Scientist: The target is a DUF4440 domain-containing protein from Actinomycetes.

Target sequence: MSVPTSAPVPARPGSSDGPGSPGSAGSLGAAAAAREARAALDAFLDALNSRSVPDWAKTLHYPHVRVHDGAVTVWETPEIYIENSTPEVGQLLATGWDHSGWERVDLVQTSPDQVHAQVRFARYDSEDKPLGSFESLYVLTRQDGRWGVLARIGFTA

Starting minibinder sequence: LSFKKVDLTKEELKEFVSILSKEFPGFTDNQIEAILKFMFSKYGDSPEDVLKAAAKILAEVEKEQQ

Modelled complex:
């Protein structure tokens, strides 16, 4: 099993290529990456809110990784993600969930091909009553010309 | 299961909600309806599969809530 990328983080840290050079090609690439990564986050959430697990799976990169309470889960393929996540969406609906929204999105590290987003999202019922909010770190990567969510790292304080 | 007319679809949905509400009284009709609509999007050509999938979800959530 290969790692998701050939170490794009160590090859292209956003600060190392252009410290003190705003407006360079690297800086323009990082700004475009920030916009595209934010769009990929919005597509991820829109697909979940649409309750189309196949569409939701298309917003990710694979192998897709989730870290939660010290445990690691890896979905190797979109087909596996769809199979395992369909009952999870059903379970979410059973709690009264209607939709999720971003309460905070901070792009804390940005490079041309990788973005780390510190997020807080909330779940709402059909009357927009908050059911809870959750913090996470999302890793987004550009692979084969597409930005997608590669990893979701939950934070429990 | 074809959703050709809204009334026919709504009648089947109400019937399935009634069945599951009796079996799983700890859930509201709205929660059950949302799950059934979601399962129709995946198993819409098999009413038995829709009902089974919804019941499995409710049973799993009920077990977790104790």
């Amino acid at each position: 099993m290969s790692v998701p990328t050939s170490a794009p983080v160590p090859a292209r840290p956003g600060s190392s290529d252009g410290p003190g050079s705003p407006g360079s090609a690297g800086s323009l690439g990082a700004a475009a990456a920030a916009r595209e990564a934010r769009a990929a986050l919005d597509a991820f959430l829109d697909a979940l809110n649409s309750r189309s697990v196949p569409d939701w799976a298309k917003t990710l990169h694979y192998p897709h990784v989730r870290v939660h309470d010290g445990a690691v889960t890896v979905w190797e393929t979109p087909e596996i993600y769809i199979e395992n996540s369909t009952p999870e969406v059903g379970q979410l609906l059973a709690t009264g969930w209607d939709h999720s929204g971003w309460e905070r999105v901070d792009l804390v590290q940005t490079s041309p091909d990788q973005v780390h987003a510190q997020v807080r999202f909330a779940r709402y019922d059909s009357e927009d009553k908050p059911l809870g909010s959750f913090e996470s770190l999302y890793v987004l990567t550009r692979q084969d010309g597409r930005w997608g969510v590669l990893a979701r790292i939950g934070f429990t304080a | 299961l074809s959703f050709k007319k809204v009334d026919l679809t709504k009648e089947e949905l109400k019937e399935f909600v009634s069945i599951l509400s009796k079996e799983f009284p700890g859930f509201t009709d709205n929660q059950i309806e949302a799950i059934l609509k979601f399962m129709f999007s995946k198993y819409g050509d098999s009413p038995e599969d829709v009902l089974k999938a919804a019941a499995k979800i409710l049973a799993e959530v009920e077990k977790e809530q104790q």

Every structure and binding outcome discussed here is a computational prediction rather than a measurement.

On the binder, K42 in helix 2 rests against target T86, while E64 in helix 3 has no steady target contact. What's K42Y/E64K likely to do to binding?

Colleague: Likely enhance it, so this becomes the parent sequence, on which further changes are made. Y42 still meets target T86, and K64 hydrogen-bonds to target Q91, which loses its bond to binder E60. Lysine may be the better partner for that glutamine, but neither change is assessed alone.

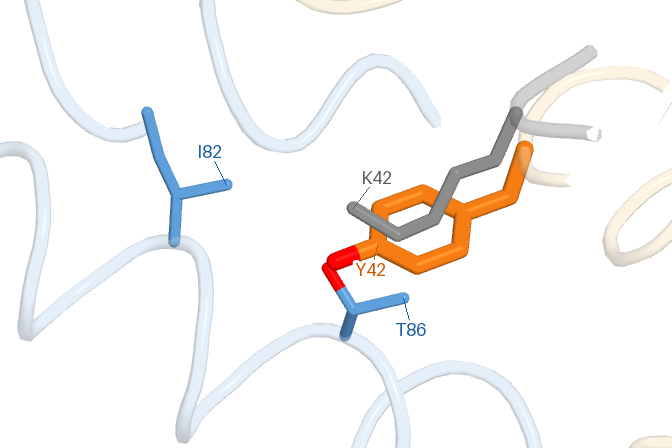
K42Y beside target I82 and T86, with the old side chain gray, the new one orange and target residues blue. Only one of the repeated predictions is pictured each time, with dashes for its possible hydrogen bonds; the text goes by what most predictions agree on, which may be fewer bonds.

Scientist: Binder F3, in a loop, touches target S52 and P54. Q31, in helix 2, hydrogen-bonds to the backbone of target A94 and contacts G96. Does F3Y/Q31L make this a weaker binder?

Colleague: Yes, it is predicted to be weaker. Y3 keeps only target P54, and L31 only G96. Leucine's side chain cannot hydrogen-bond, which may explain part of the loss.

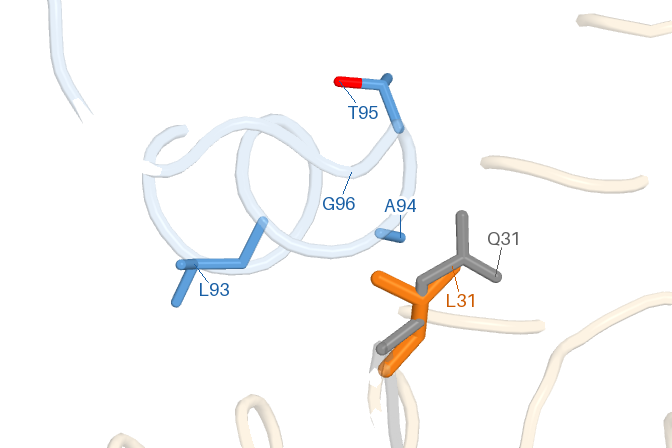
Q31L beside target L93, A94, T95 and G96.

Scientist: Binder I35, in helix 2, lies against target L93 and A94. With F3 also changing again, is the F3Y/I35N variant worse at binding than the parent sequence?

Colleague: Yes, worse in the prediction. Y3 has no stable contact, and N35 only grazes target G90 and A94. Binder Q31 gains a hydrogen bond to the backbone of target T95, but binder V61 loses target A94. Polar asparagine probably suits this nonpolar patch poorly, though F3Y may contribute.

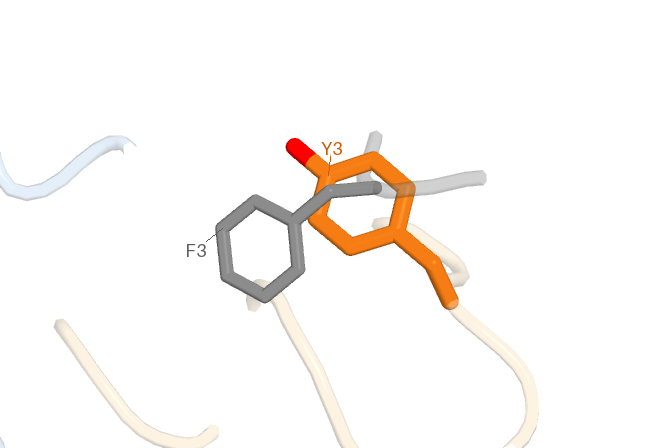
F3Y, with the old binder laid onto the new pose and no target residue close enough to draw.

Scientist: True or false: F3K alone, replacing the ring that meets target S52 and P54, strengthens binding.

Colleague: False; predicted binding is essentially unchanged, and the parent sequence stays. K3 makes no lasting target contact, which suggests the ring's contacts are dispensable.

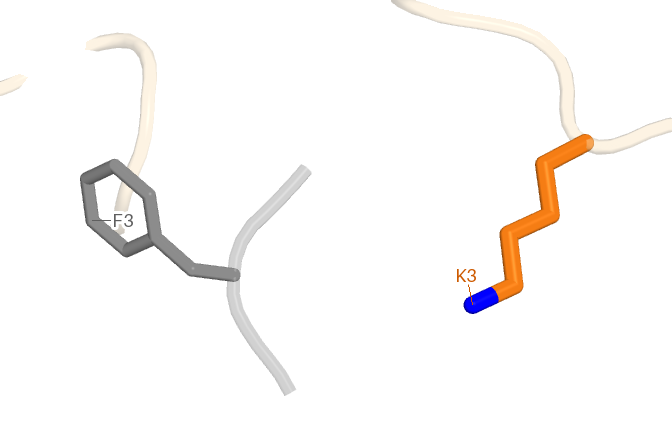
F3K, with the old binder laid onto the new pose and no target residue near enough to show.

Scientist: Binder loop residue F27 just brushes target A94, while F38 in helix 2 contacts target R51, V53, T86, V89, G90 and L93. What's F27V/F38T likely to do?

Colleague: Likely diminish binding greatly. The binder has no reliable placement on the target. Small, polar threonine probably cannot cover the surface that F38 spans, but two rings go at once, so either loss could matter.

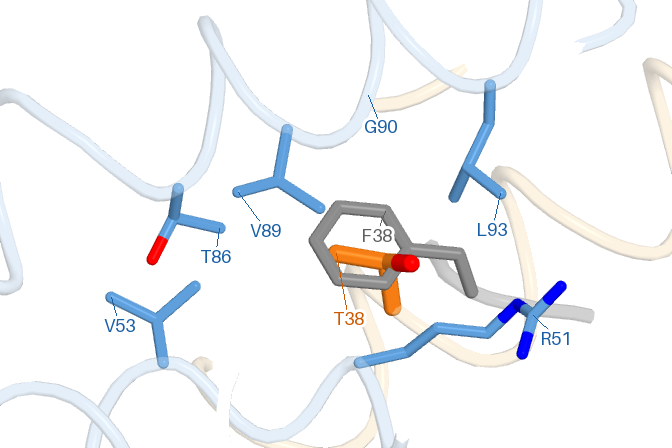
F38T among target R51, V53, T86, V89, G90 and L93.

Scientist: I35L/F38T pairs that threonine with a change to the binder isoleucine touching target L93 and A94. I wonder whether that makes a weaker binder.

Colleague: Yes, a far weaker one by prediction, again with no dependable bound arrangement. The shared F38T is a natural suspect, although leucine's different branching could also count.

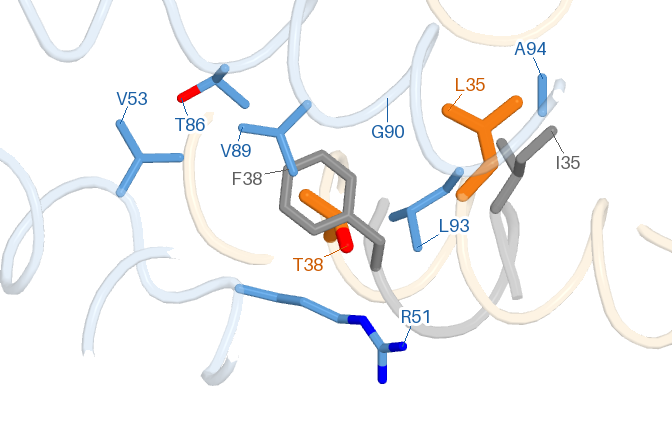
F38T and I35L with target R51, V53, T86, V89, G90, L93 and A94.

Scientist: Binder F3 sits against target S52 and P54, and binder K64 hydrogen-bonds to target Q91. Is F3T/K64H worse at binding than the parent sequence?

Colleague: Yes, much worse as modelled, and its position on the target is uncertain. Histidine may be too short to reach Q91. Position 3 tolerates lysine, but that doesn't establish that threonine is harmless.

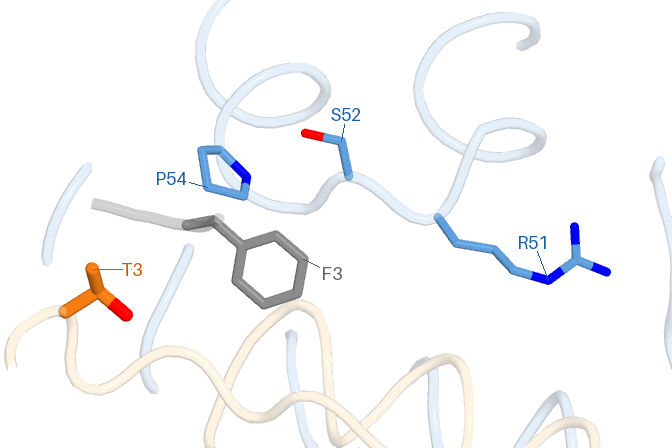
F3T near target R51, S52 and P54, with the variant laid onto the earlier design's pose.

Scientist: True or false: F38R, replacing the binder ring that lies between target V53, V89, L93 and their neighbors, strengthens binding.

Colleague: False; computed binding gets far weaker, and no convincing complex emerges. Arginine is large, but its charge and flexibility probably make it a poor substitute on this mostly nonpolar surface.

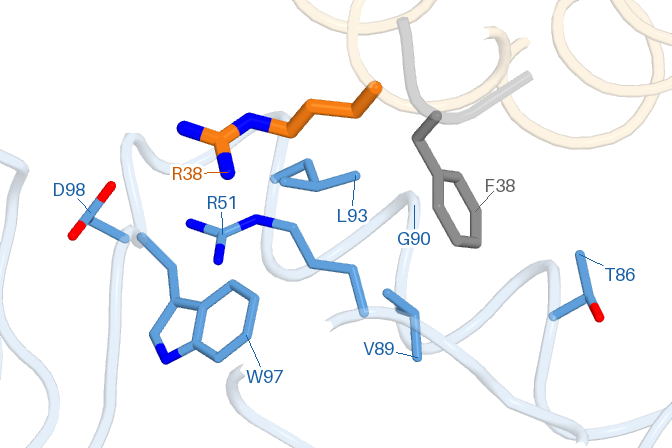
F38R with target R51, T86, V89, G90, L93, W97 and D98.

Scientist: Binder F27 makes only glancing contact with target A94. What's F27L alone likely to do to binding?

Colleague: Likely diminish it sharply, leaving no trustworthy placement. That faint contact doesn't explain the result. Perhaps the ring supports the binder's own fold.

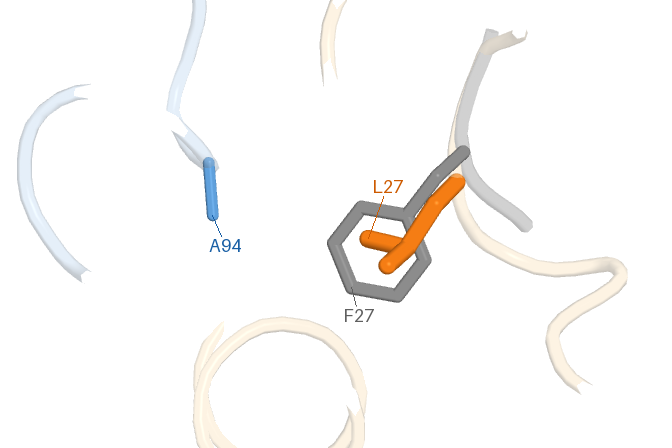
F27L near target A94, with the variant laid onto the earlier design's pose.

Scientist: Binder loop residue S2 has no steady target partner, while I57 in helix 3 rests on target P87, G90 and Q91. Could you tell me if S2Y/I57L weakens binding?

Colleague: Yes, it is expected to. Y2 reaches target P54 and I82, and binder F27 and Y43 settle against target A94 and T86, respectively. However, L57 loses target P87, and binder F3 loses target S52. Isoleucine's shape may matter more than the added contacts, though the changes aren't separated.

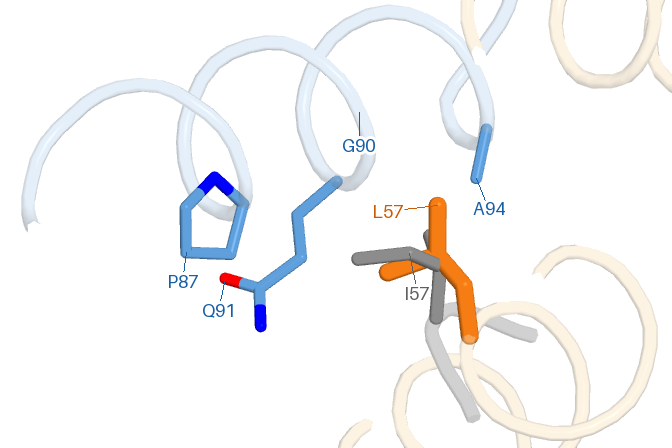
I57L beside target P87, G90, Q91 and A94.

Scientist: Binder V61, in helix 3, contacts target Q91 and A94, and binder F3 contacts target S52 and P54. Is the F3E/V61L variant worse than the parent sequence?

Colleague: Yes, predicted binding is far worse, with no well-defined complex. The larger leucine might crowd the target helix, or glutamate's negative charge might be unfavorable.

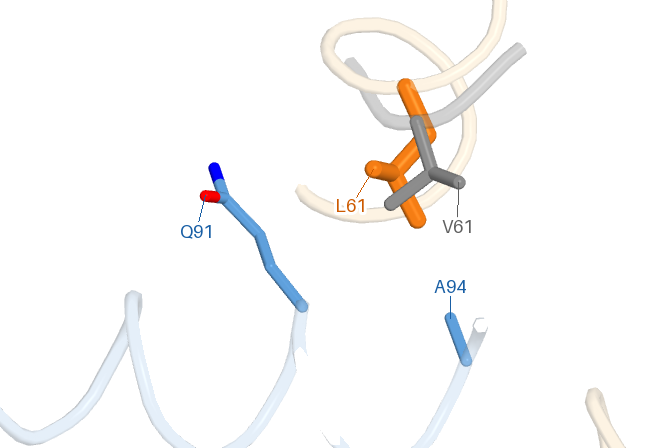
V61L beside target Q91 and A94.

Scientist: Binder Y42 leans on target T86, and E60 in helix 3 now only skims target Q91. True or false: Y42Q/E60D strengthens binding.

Colleague: True, predicted binding improves, and both changes enter the parent sequence. Q42 keeps target T86 and hydrogen-bonds to the backbone of target R51, while D60 still skims Q91. Binder Y43 gains target T86, and binder F3 leaves target S52 and P54. The glutamine amide may help by pairing with the loop backbone, but E60D could share the credit.

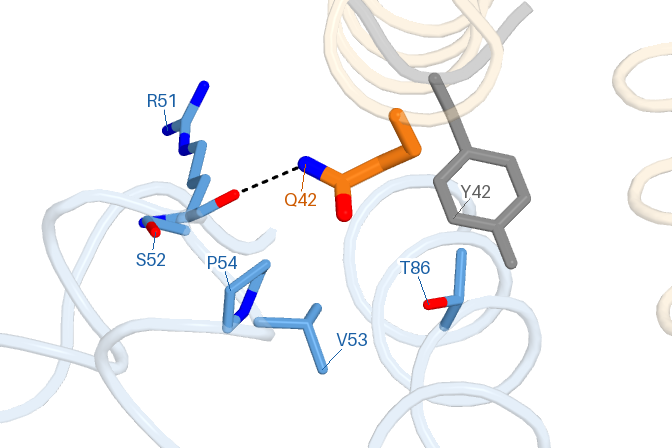
Y42Q with target R51, S52, V53, P54 and T86.

Scientist: Binder I35 sits on target L93 and A94. What's I35V likely to do to binding?

Colleague: Likely enhance it, and it joins the parent sequence. V35 keeps both contacts, while binder Q31 now nestles against target A94 and binder A34 against target L93. Valine is still branched and nonpolar but one carbon smaller, which may let helix 2 sit closer.

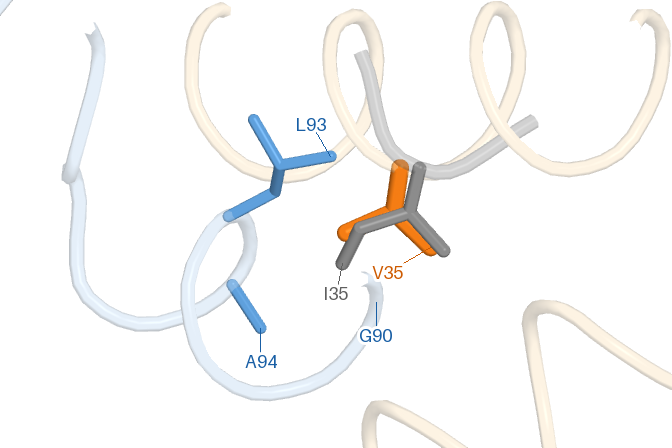
I35V beside target G90, L93 and A94.

Scientist: Binder F38 spans target R51, V53, T86, V89, G90 and L93, and binder I57 meets target P87, G90 and Q91. I wonder whether F38I/I57L makes a weaker binder.

Colleague: Yes, much weaker in the prediction. L57 keeps the same partners, but I38 reaches only target V89 and L93. That suggests a nonpolar side chain here also needs the breadth of a ring, although I57L may add to the loss.

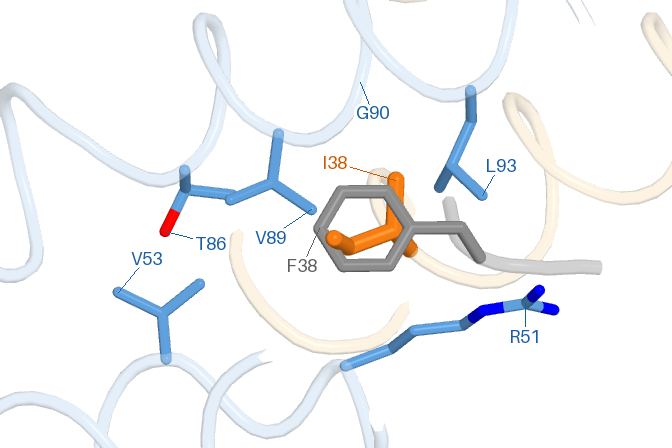
F38I among target R51, V53, T86, V89, G90 and L93.

Scientist: F27R/I57Y changes that same binder isoleucine and the loop ring grazing target A94. Is this variant worse at binding than the parent sequence?

Colleague: Yes, far worse as computed. R27 hydrogen-bonds to the backbone of target A94 and T95, Y57 keeps the isoleucine's partners, and binder L58 and V61 gain target A94 and T95, respectively. Yet binder Q31 loses both its bond and its packing with target A94, and binder A34 loses target L93. The new contacts may come at the cost of unseating helix 2.

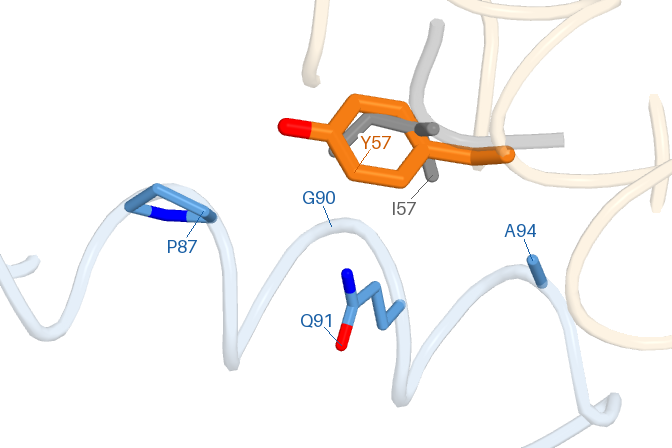
I57Y beside target P87, G90, Q91 and A94.

Scientist: Binder A34, in helix 2, touches target L93, and binder D60 hardly reaches target Q91. True or false: A34S/D60G strengthens binding.

Colleague: False; modelled binding gets weaker. S34 still meets L93, and G60 has no steady contact. A hydroxyl may suit the leucine poorly, and flexible glycine may destabilize helix 3.

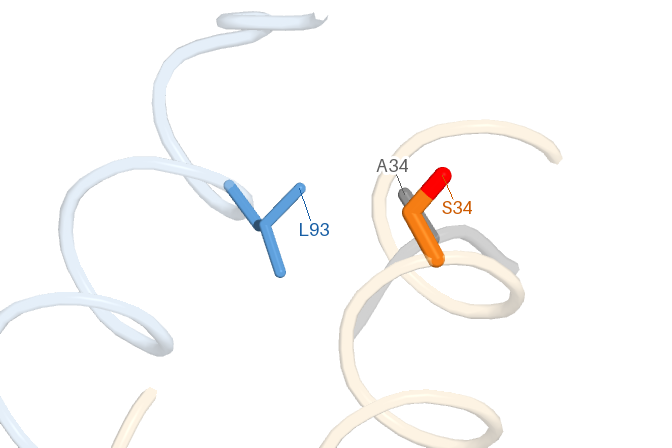
A34S beside target L93.

Scientist: Take binder F38, on the patch around target V89, and binder I57, on target P87, G90 and Q91. What's F38I/I57M likely to do to binding?

Colleague: Likely diminish it greatly. M57 retains those partners, but I38 holds only target T86, V89 and L93, and binder K64 loses its bond to target Q91. The missing ring is again a plausible cause, though methionine may play a part.

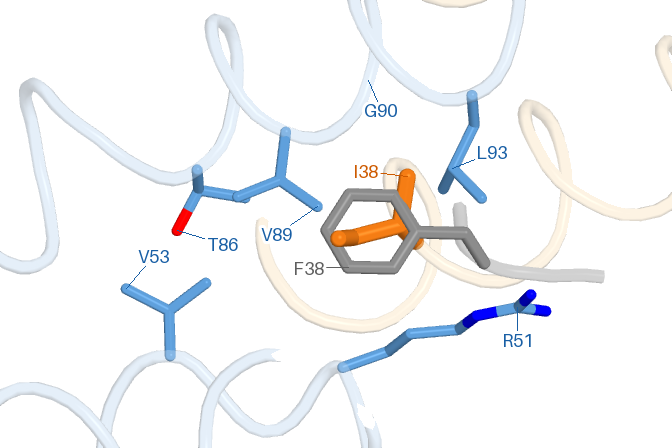
F38I with target R51, V53, T86, V89, G90 and L93.

Scientist: Which design comes out best overall?

Colleague: The one carrying I35V/K42Q/E60D/E64K, which is predicted to bind far better than the start.

Its sequence: LSFKKVDLTKEELKEFVSILSKEFPGFTDNQIEAVLKFMFSQYGDSPEDVLKAAAKILADVEKKQQ

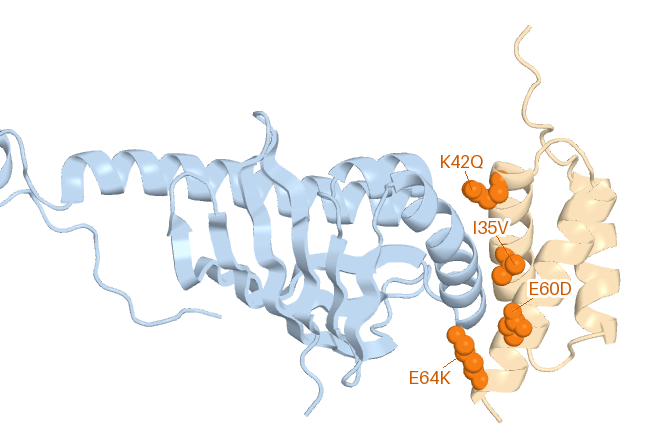
The whole final complex, with the target pale blue, the binder pale orange and side chains that differ from the start as orange spheres.

Scientist: So what does this target want from a binder?

Colleague: The predictions favor close nonpolar packing along the target's helical surface from T86 to A94. Binder F38 is central, with a ring broad enough to reach target R51 and V53 as well. Small A34 and V35 fit against target L93, with valine preferred over isoleucine at 35. From helix 3, branched I57 and V61 cover target P87, G90, Q91 and A94.

Around that core, they favor polar side chains: binder Q31 bonding to the backbone of target A94, binder K64 bonding to target Q91, and binder Q42 against target T86, although its bond to target R51 is absent from the final model. Many of these preferences come from paired changes, so they remain tentative.

The predictions argue against a charged or smaller residue at binder position 38, polar ones at 34 and 35, and replacing F27, however slight its target contact. They also caution against chasing extra contacts, since variants that add some while disturbing existing ones can fare worse.